The starting design was a 65-residue minibinder of three helices, modelled against the S1/P1 nuclease from Microbulbifer celer; the target sequence used may cover only one domain of the enzyme.

Target sequence: NSPDLVEHDNITQSQVAKFSVPLQCVLQAIHHYRARLADGRLSERERGEALLFLTHFVEDLHQPMHAGLREDRGGNDVAVTFFGEETNLHALWDTQLPERFINDWQVYAAQQPANITGSEQADWVASTPIEWLAESHGFAHNNAYVLRRELGQEYLEANRPVVEQRLRQGGVRLAAVIERALSKAD
Starting design: MSKLEIKKKYFILFLKIALAYVKKNKTKKNKEKIISIISEILEGIKNTEDFEKLSKFGEKILKKK

Backbone model:
Amino acid sequence: NSPDLVEHDNITQSQVAKFSVPLQCVLQAIHHYRARLADGRLSERERGEALLFLTHFVEDLHQPMHAGLREDRGGNDVAVTFFGEETNLHALWDTQLPERFINDWQVYAAQQPANITGSEQADWVASTPIEWLAESHGFAHNNAYVLRRELGQEYLEANRPVVEQRLRQGGVRLAAVIERALSKAD
Amino acid sequence: MSKLEIKKKYFILFLKIALAYVKKNKTKKNKEKIISIISEILEGIKNTEDFEKLSKFGEKILKKK
């Protein structure tokens, strides 16, 4: 059902074991769907589907808890409250954290490109999917995992910039992947 | 708001940021094709059933989140 997967170089077995997301499958899926998007012989529908899956997996690599610890299932097993509401750390980053500061998601999306500098664009497009995963793990480790159970304003203020950066990085990187794929299909 | 609805909003957010980035790039080859493809996907995911099918397939590939 899945396409044939290609082994990813330069990552050790110990690094694979510590991520909550099967690194080999996600990185290989990105390579596969980039190739399908780049295949000028495929229909627009088939290439559109490839873009949909690319978007999904690029998005996954830009949510820090998707690169969280395997033993707690990326924070799913870490019970917390957020402004008094029960949740878990994984769901917090998937849902409650962005919901707290995004009111109109369409308007919010339209505003984000203005916050991306030329140097940021250059830096972000020069990186690779394995680096994106490592970045998310770093944010999970350094920012998302905390010792306190009751999270509120301090956690929001500390981590809103991380959420916003990852969203912008994900969008820019997705566009770069698409652009490169379509350039090859010519 | 359901988990699926939030995932869909995130998905739309990433696509719209990508679209805006492409629109800014005046000198890039295939700009109009990229805009067309992204716009088609944005139109297509208005149907929740299509998004569920693709999201479920993506989750299967991820295995053991």

Helix 1 of the binder supplied most of the interface. Its Ile6, Lys9 and Tyr10 lay by the target's Trp105, Phe11 reached Leu52, Thr55 and His56, and Leu13, Phe14, Ile17, Ala18 and Tyr21 continued along a largely nonpolar surface that included Leu167, Gly171, Leu174 and Ala175. Helix 2 placed Ile34, Ile37, Ile38, Ile41 and Ile45 against the target's Leu51, Leu52, Ile178 and Leu182. Helix 3 made a smaller contribution, with Leu54, Phe57, Ile61 and Leu62 near the target's Leu52, Phe53 and Phe57. The structures, and the verdicts on binding, are all computed: a structure prediction model scored each interface, and nothing was measured.

Each step below was compared with the baseline, meaning the best design up to that point.

Step 1: Lys9 to Leu and Leu54 to Val

One edit fell in helix 1 of the binder and the other in helix 3. Together they were predicted to be neutral, and the baseline was kept. Lys9 had rested on the target's Trp105, and Leu9 did the same. Val54 held the Leu52 and Phe53 contacts of Leu54 and added His56, while the binder's Lys53 formed a salt bridge with the target's Glu49. Both edits left the main contacts in place, which probably explains the small effect.

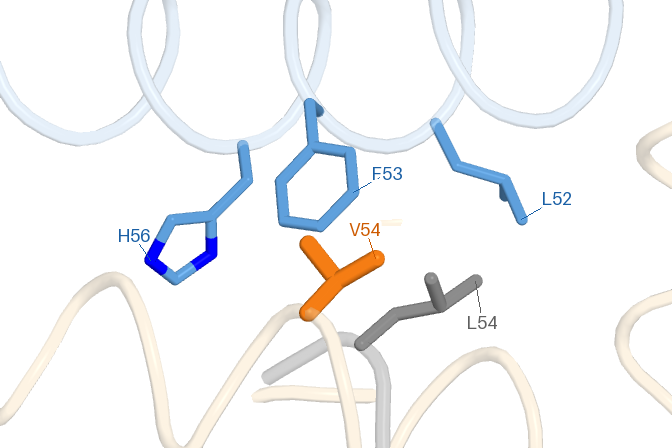
Leu54 to Val beside the target's Leu52, Phe53 and His56, with the old side chain in gray, the new one in orange and the target's residues in blue. Throughout, dashed lines are the polar contacts of just the one model drawn; some don't hold up in repeat predictions, and the text doesn't count them.

Step 2: Lys33 to Leu

This edit sat at the start of helix 2. Predicted affinity was essentially unchanged, so the baseline stood. Lys33 had only grazed the target's Leu182 and Asp186, whereas Leu33 sat firmly against Leu182. Elsewhere, Asn30 of the binder lost its hydrogen bond to the backbone of Leu182, and the backbone of Lys29 gained one to Glu179. The extra nonpolar contact may have been offset by the lost hydrogen bond.

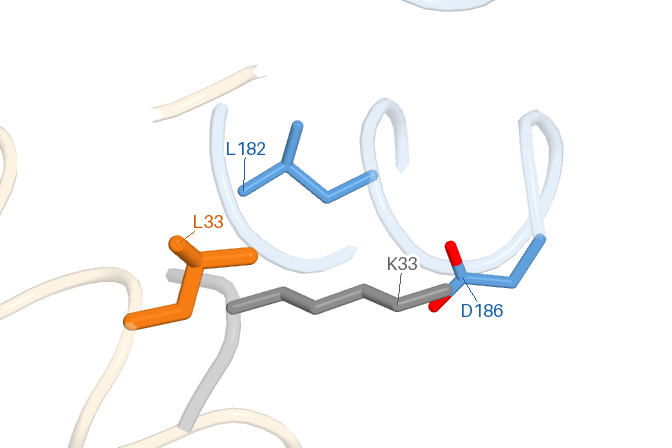
Lys33 to Leu near the target's Leu182 and Asp186.

Step 3: Met1 to His and Ile38 to Phe

The first edit was at the binder's N-terminus, the second in the middle of helix 2. The pair was predicted to be neutral for binding and was not carried forward. Met1 had made slight contact with the target's Glu99, and His1 made none that lasted. Phe38 stayed against Ile178, as Ile38 had. The binder also shifted in its modelled position, with Ile34 losing Leu182 and Leu62 gaining Arg47, so the result cannot be traced to either side chain.

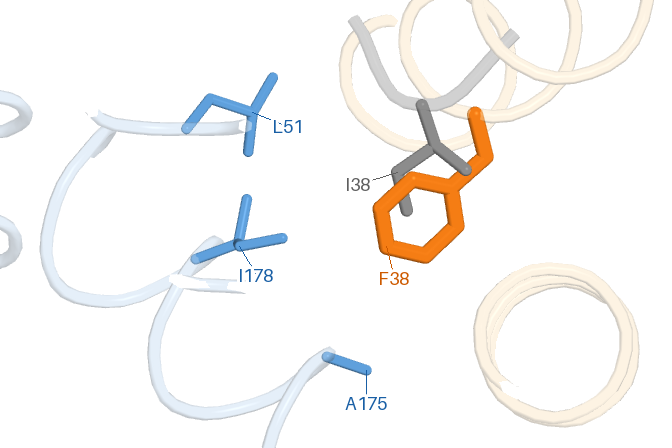
Ile38 to Phe with the target's Leu51, Ala175 and Ile178.

Step 4: Tyr10 to Lys and Gly44 to Met

Position 10 is in helix 1, and position 44 is toward the end of helix 2. The double mutant was a better predicted binder, by a plain margin, and became the new baseline. Tyr10 had covered the target's Pro98, Trp105 and Leu167. Lys10 kept Trp105, gave up the other two, and gained contact with Asp94 along with a hydrogen bond to that residue's backbone. Gly44 had touched nothing steadily, and Met44 reached Leu52 only lightly. A positive charge near the acidic Asp94 is a plausible source of the gain, but the edits were never tested apart.

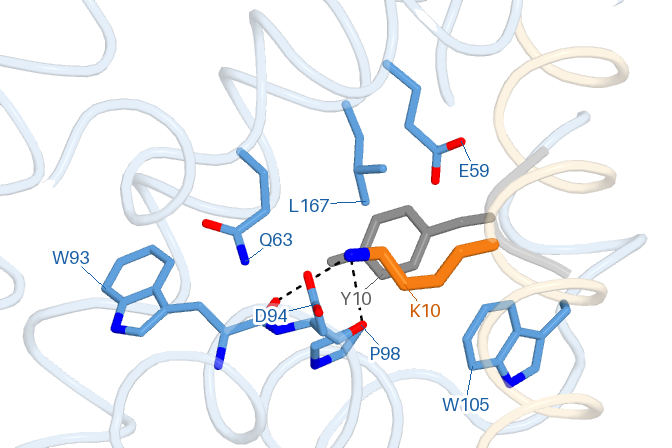
Tyr10 to Lys among the target's Glu59, Gln63, Trp93, Asp94, Pro98, Trp105 and Leu167.

Step 5: Ile41 to Ala

This single edit lay on the face of helix 2 that meets the target's Leu51 and Leu52. It was predicted to boost binding by a large margin, and it was carried forward. Ala41 kept both leucines and added Gly48. At the other end of the interface, the backbone of Met1 formed a hydrogen bond to Glu99, Lys7 formed one to His56, and Ile6 settled on Trp105. The smaller side chain may have allowed a closer fit beside Gly48, though the contacts alone do not account for so large a change.

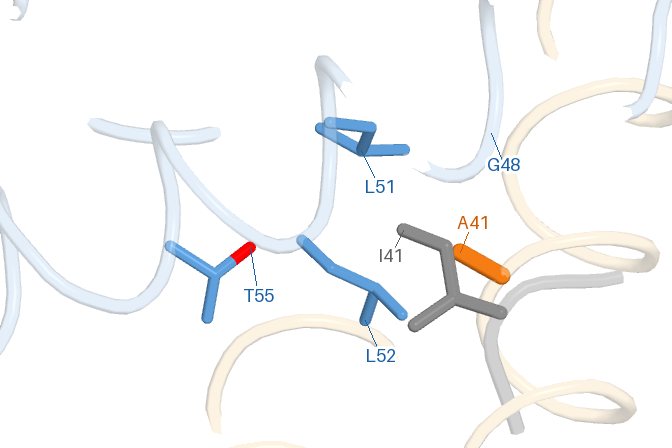
Ile41 to Ala facing the target's Gly48, Leu51, Leu52 and Thr55.

Step 6: Phe14 to Leu and Leu54 to Val

Here a change in the middle of helix 1 was paired with the helix 3 edit from step 1. The combination was predicted to be neutral, and the baseline did not move. Phe14 had touched the target's Thr55, Val58, Glu59, Leu167, Gly170 and Gly171; Leu14 lost Val58 and Leu167 but held the rest. Val54 kept Leu52 and Phe53. Leucine is smaller than phenylalanine but still nonpolar, which could be why the loss was tolerated.

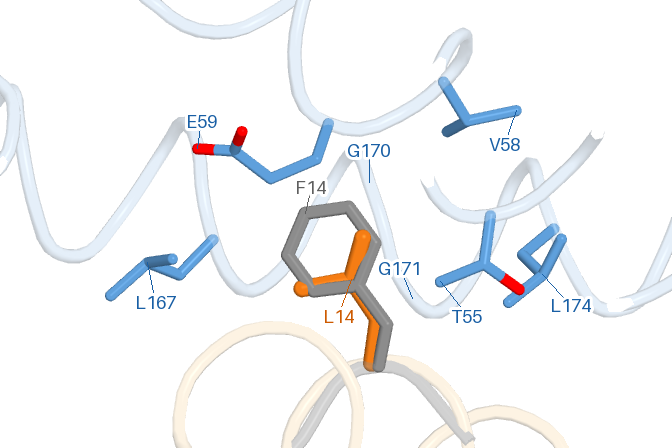
Phe14 to Leu near the target's Thr55, Val58, Glu59, Leu167, Gly170, Gly171 and Leu174.

Step 7: Leu13 to Ile

This edit exchanged one nonpolar side chain for another of the same size in helix 1. No real change in affinity was predicted, and the baseline was retained. Ile13 met the same four target residues as Leu13: Trp105, Tyr108, Ala109 and Leu167. With bulk and polarity unaltered, a flat result seems reasonable, even though Lys10 of the binder lost its contacts with Glu59 and Trp105 in this model.

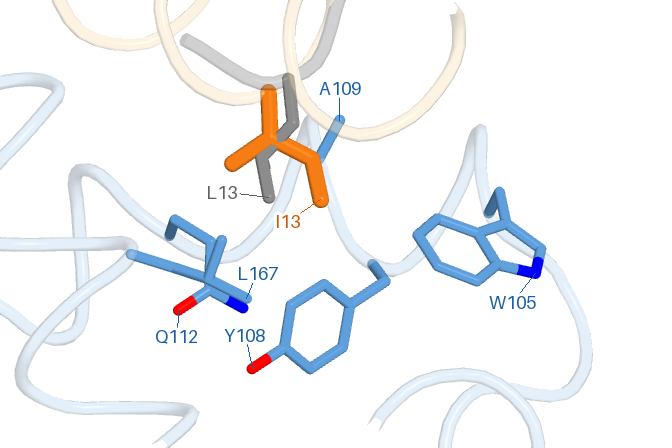
Leu13 to Ile against the target's Trp105, Tyr108, Ala109, Gln112 and Leu167.

Step 8: Ile17 to Val and Lys64 to Asp

One edit trimmed a helix 1 side chain, and the other reversed a charge near the binder's C-terminus. Their joint effect was predicted to be neutral, leaving the baseline in place. Ile17 had contacted the target's Gln112 and Gly171, and Val17 kept only Gly171. Residue 64 grazed Cys25 both before and after. The smaller valine probably explains the lost Gln112 contact, which the prediction did not penalize.

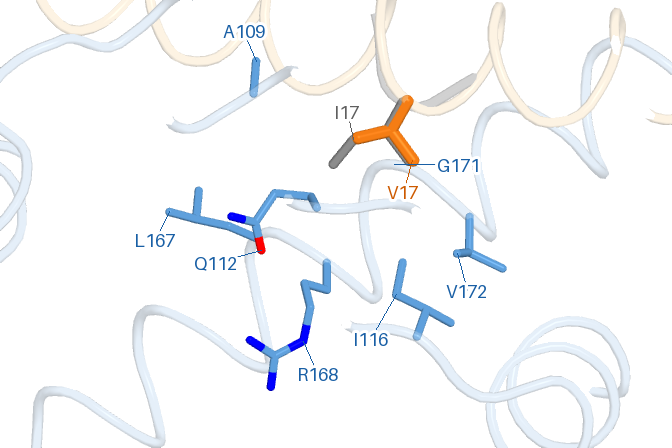
Ile17 to Val near the target's Ala109, Gln112, Ile116, Leu167, Arg168, Gly171 and Val172.

Step 9: Asp50 to Lys and Leu54 to Val

Both edits were in helix 3. The pair was neither a better nor a poorer predicted binder, and the baseline remained. Asp50 had come only loosely near the target's Arg45, while Lys50 formed a salt bridge with Glu49. Val54 again held Leu52 and Phe53. Opposite charges favor the new Lys50 pairing, yet it brought no predicted gain, perhaps because Leu62 lost its contact with the target's Phe57.

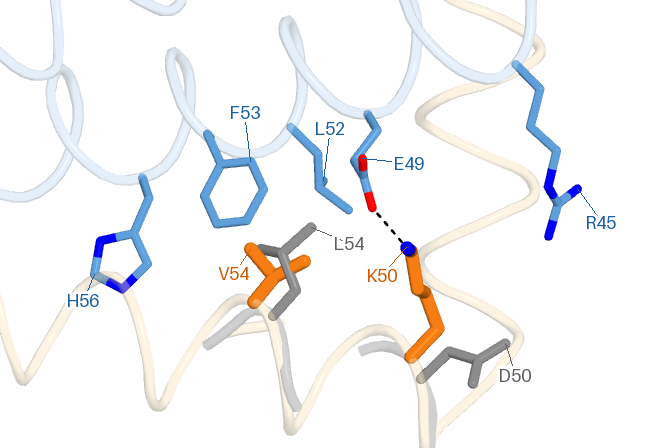
Asp50 to Lys and Leu54 to Val with the target's Arg45, Glu49, Leu52, Phe53 and His56.

Step 10: Ile6 to Lys and Phe14 to Thr

Two nonpolar residues of helix 1 were made polar together. The result was predicted to diminish binding, and the baseline was kept. Ile6 had lain on the target's Thr95, Glu99 and Trp105; Lys6 made a salt bridge with Glu99 but lost Trp105. Thr14 gained a hydrogen bond to Glu59 and gave up Val58, Leu167, Gly170 and Gly171. The new polar contacts apparently did not repay the lost nonpolar ones, though the share of each edit is unknown.

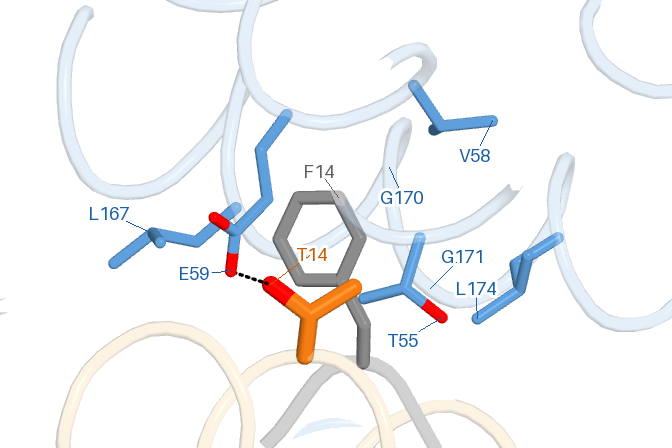
Phe14 to Thr among the target's Thr55, Val58, Glu59, Leu167, Gly170, Gly171 and Leu174.

Step 11: Ser55 to Gly

This helix 3 edit removed a small polar side chain. It was predicted to be deleterious and was not adopted. Both Ser55 and Gly55 made only marginal contact with the target's His56, so the contacts do not explain the drop. Glycine generally makes a helix more flexible, and that may have contributed.

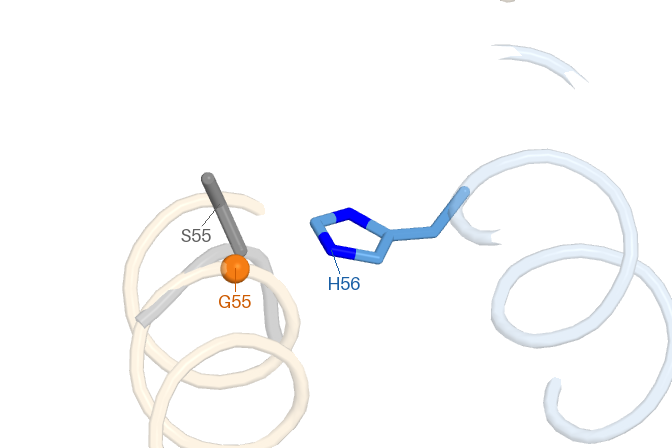
Ser55 to Gly beside the target's His56.

Step 12: Lys7 to Gln and Ala41 to Leu

The first edit was in helix 1, and the second put a large side chain back at position 41 in helix 2. Predicted affinity decreased sharply, and the baseline was unchanged. Lys7 had hydrogen-bonded to the target's His56, but Gln7 made no steady contact. Leu41 kept Leu51 and Leu52 and lost Gly48. The hydrogen bond from Met1's backbone to Glu99 also disappeared, and Lys10 exchanged a salt bridge with Glu59 for one with Asp94. The added bulk at position 41 fits the pattern of step 5, but the loss of Lys7 could equally have contributed.

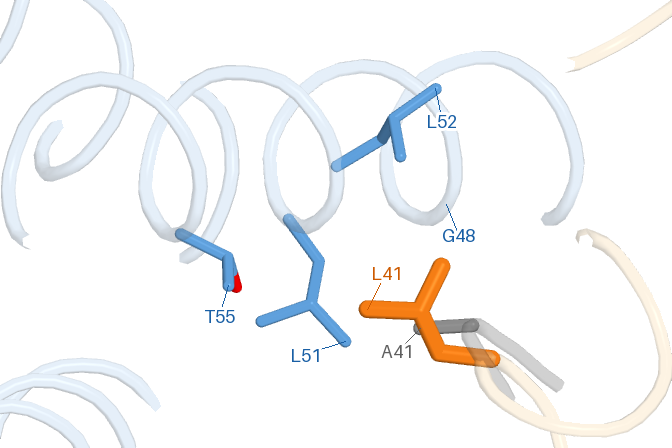
Ala41 to Leu facing the target's Gly48, Leu51, Leu52 and Thr55.

Step 13: Ile6 to Val

Position 6 was revisited with a slightly smaller nonpolar residue. The edit was predicted to be neutral, and the baseline stayed. Val6 held the target's Thr95, Glu99 and Trp105, just as Ile6 had. Its similar nonpolar character likely preserved the contact.

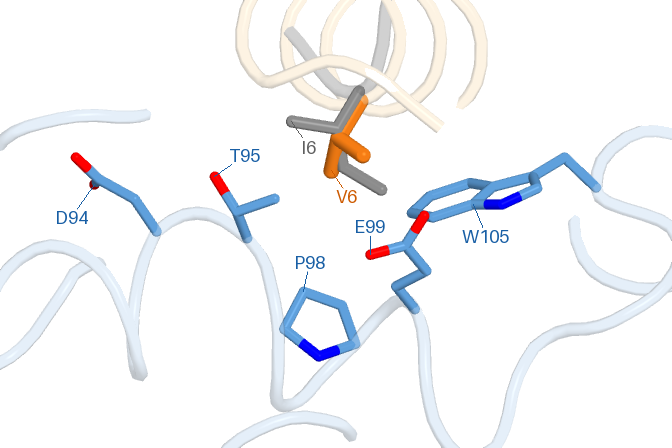
Ile6 to Val near the target's Asp94, Thr95, Pro98, Glu99 and Trp105.

Step 14: Lys16 to Asn and Leu62 to Phe

These edits sat in helix 1 and near the end of helix 3. Together they made a poorer predicted binder, so the baseline was kept. Lys16 had lain against the target's Ala109, whereas Asn16 hydrogen-bonded to Gln106. Phe62 left Phe57 and spread over Val21, Val26, Asp60, Leu61 and His66. Lys7 lost its hydrogen bond to His56, and Phe14 lost Gly171. More contacts at position 62 did not help; the larger ring may have disturbed the fit elsewhere, but the two edits cannot be separated.

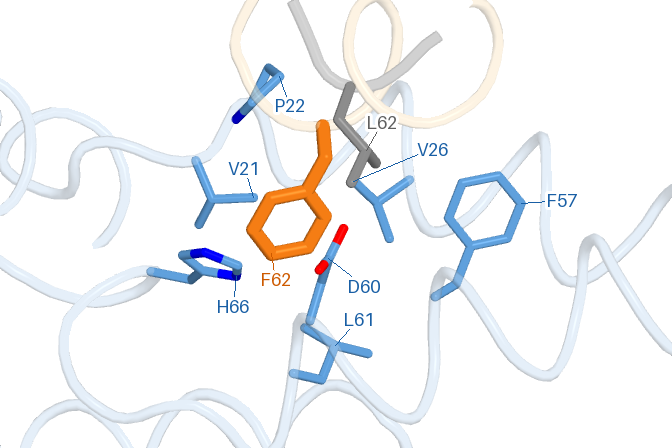
Leu62 to Phe among the target's Val21, Pro22, Val26, Phe57, Asp60, Leu61 and His66.

Step 15: Tyr21 to Met

This edit replaced an aromatic residue toward the end of helix 1 with a flexible nonpolar one. It was expected to leave affinity about the same, and the baseline held. Tyr21 had touched the target's Ile116, Gln121 and Val172. Met21 kept the last two and exchanged Ile116 for Pro113 and Ala175. An aromatic ring therefore seems unnecessary here.

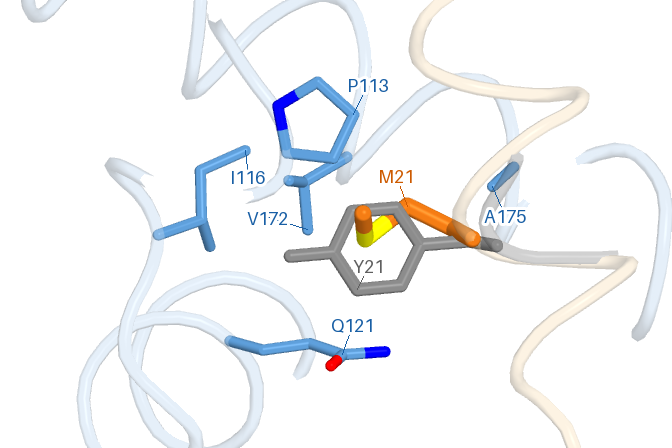
Tyr21 to Met with the target's Pro113, Ile116, Gln121, Val172 and Ala175.

Step 16: Lys29 to Asn

The last edit was in the loop between helices 1 and 2. It was predicted to be neutral, and the baseline was not replaced. Lys29 had lain against the target's Asp186, a pairing of opposite charges, while Asn29 made no steady contact. That interaction was probably worth little in the model.

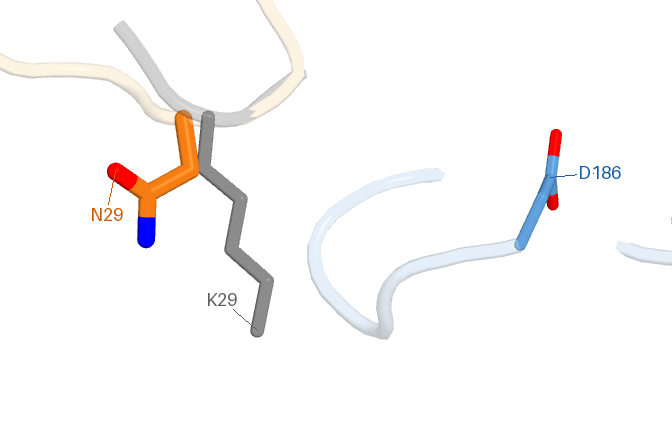
Lys29 to Asn near the target's Asp186.

The final design

The best design overall was the one reached at step 5, carrying Tyr10 to Lys, Gly44 to Met and Ile41 to Ala. It was a far better predicted binder than the starting design, and its modelled interface was confident.

Final design: MSKLEIKKKKFILFLKIALAYVKKNKTKKNKEKIISIISEALEMIKNTEDFEKLSKFGEKILKKK

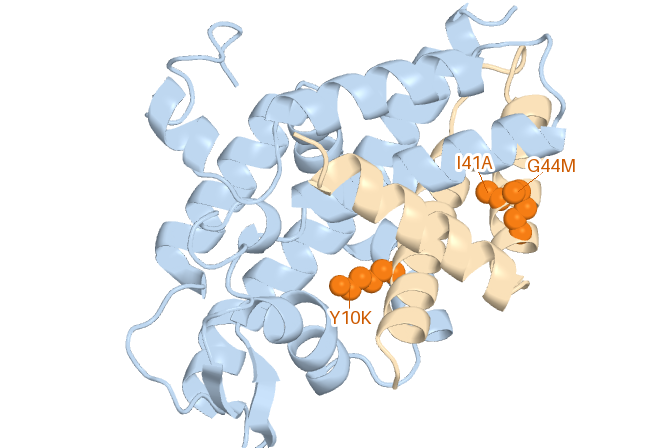
The whole final complex, with the target in pale blue, the binder in pale orange, and the side chains at positions 10, 41 and 44 that differ from the start as orange spheres.

What this target wants from a binder

The predictions favored a nonpolar helix 1 with a few well-placed positive charges. Positions 6, 13, 14 and 17 met the target around Trp105, Leu167 and Gly171, and tolerated changes of nonpolar shape; making 6 and 14 polar together was predicted to cost affinity. Lysine suited position 10, near Glu59, Asp94 and Trp105, although its benefit was seen only alongside Met44. Lys7, close to His56, appeared worth keeping, with the caution that its loss was tested only together with a change at position 41.

On helix 2, the clearest lesson was alanine at position 41, where the binder meets Gly48, Leu51 and Leu52. Isoleucine was predicted to be much poorer there, and leucine appeared in a much poorer double mutant. On helix 3, leucine and valine seemed interchangeable at position 54, serine was favored over glycine at position 55, and phenylalanine at position 62 was best avoided, pending a test without the Lys16 edit. Positions 29 and 33 at the edge tolerated change. Overall, the predictions favored close fit and retained nonpolar contact over extra bulk or isolated new polar contacts.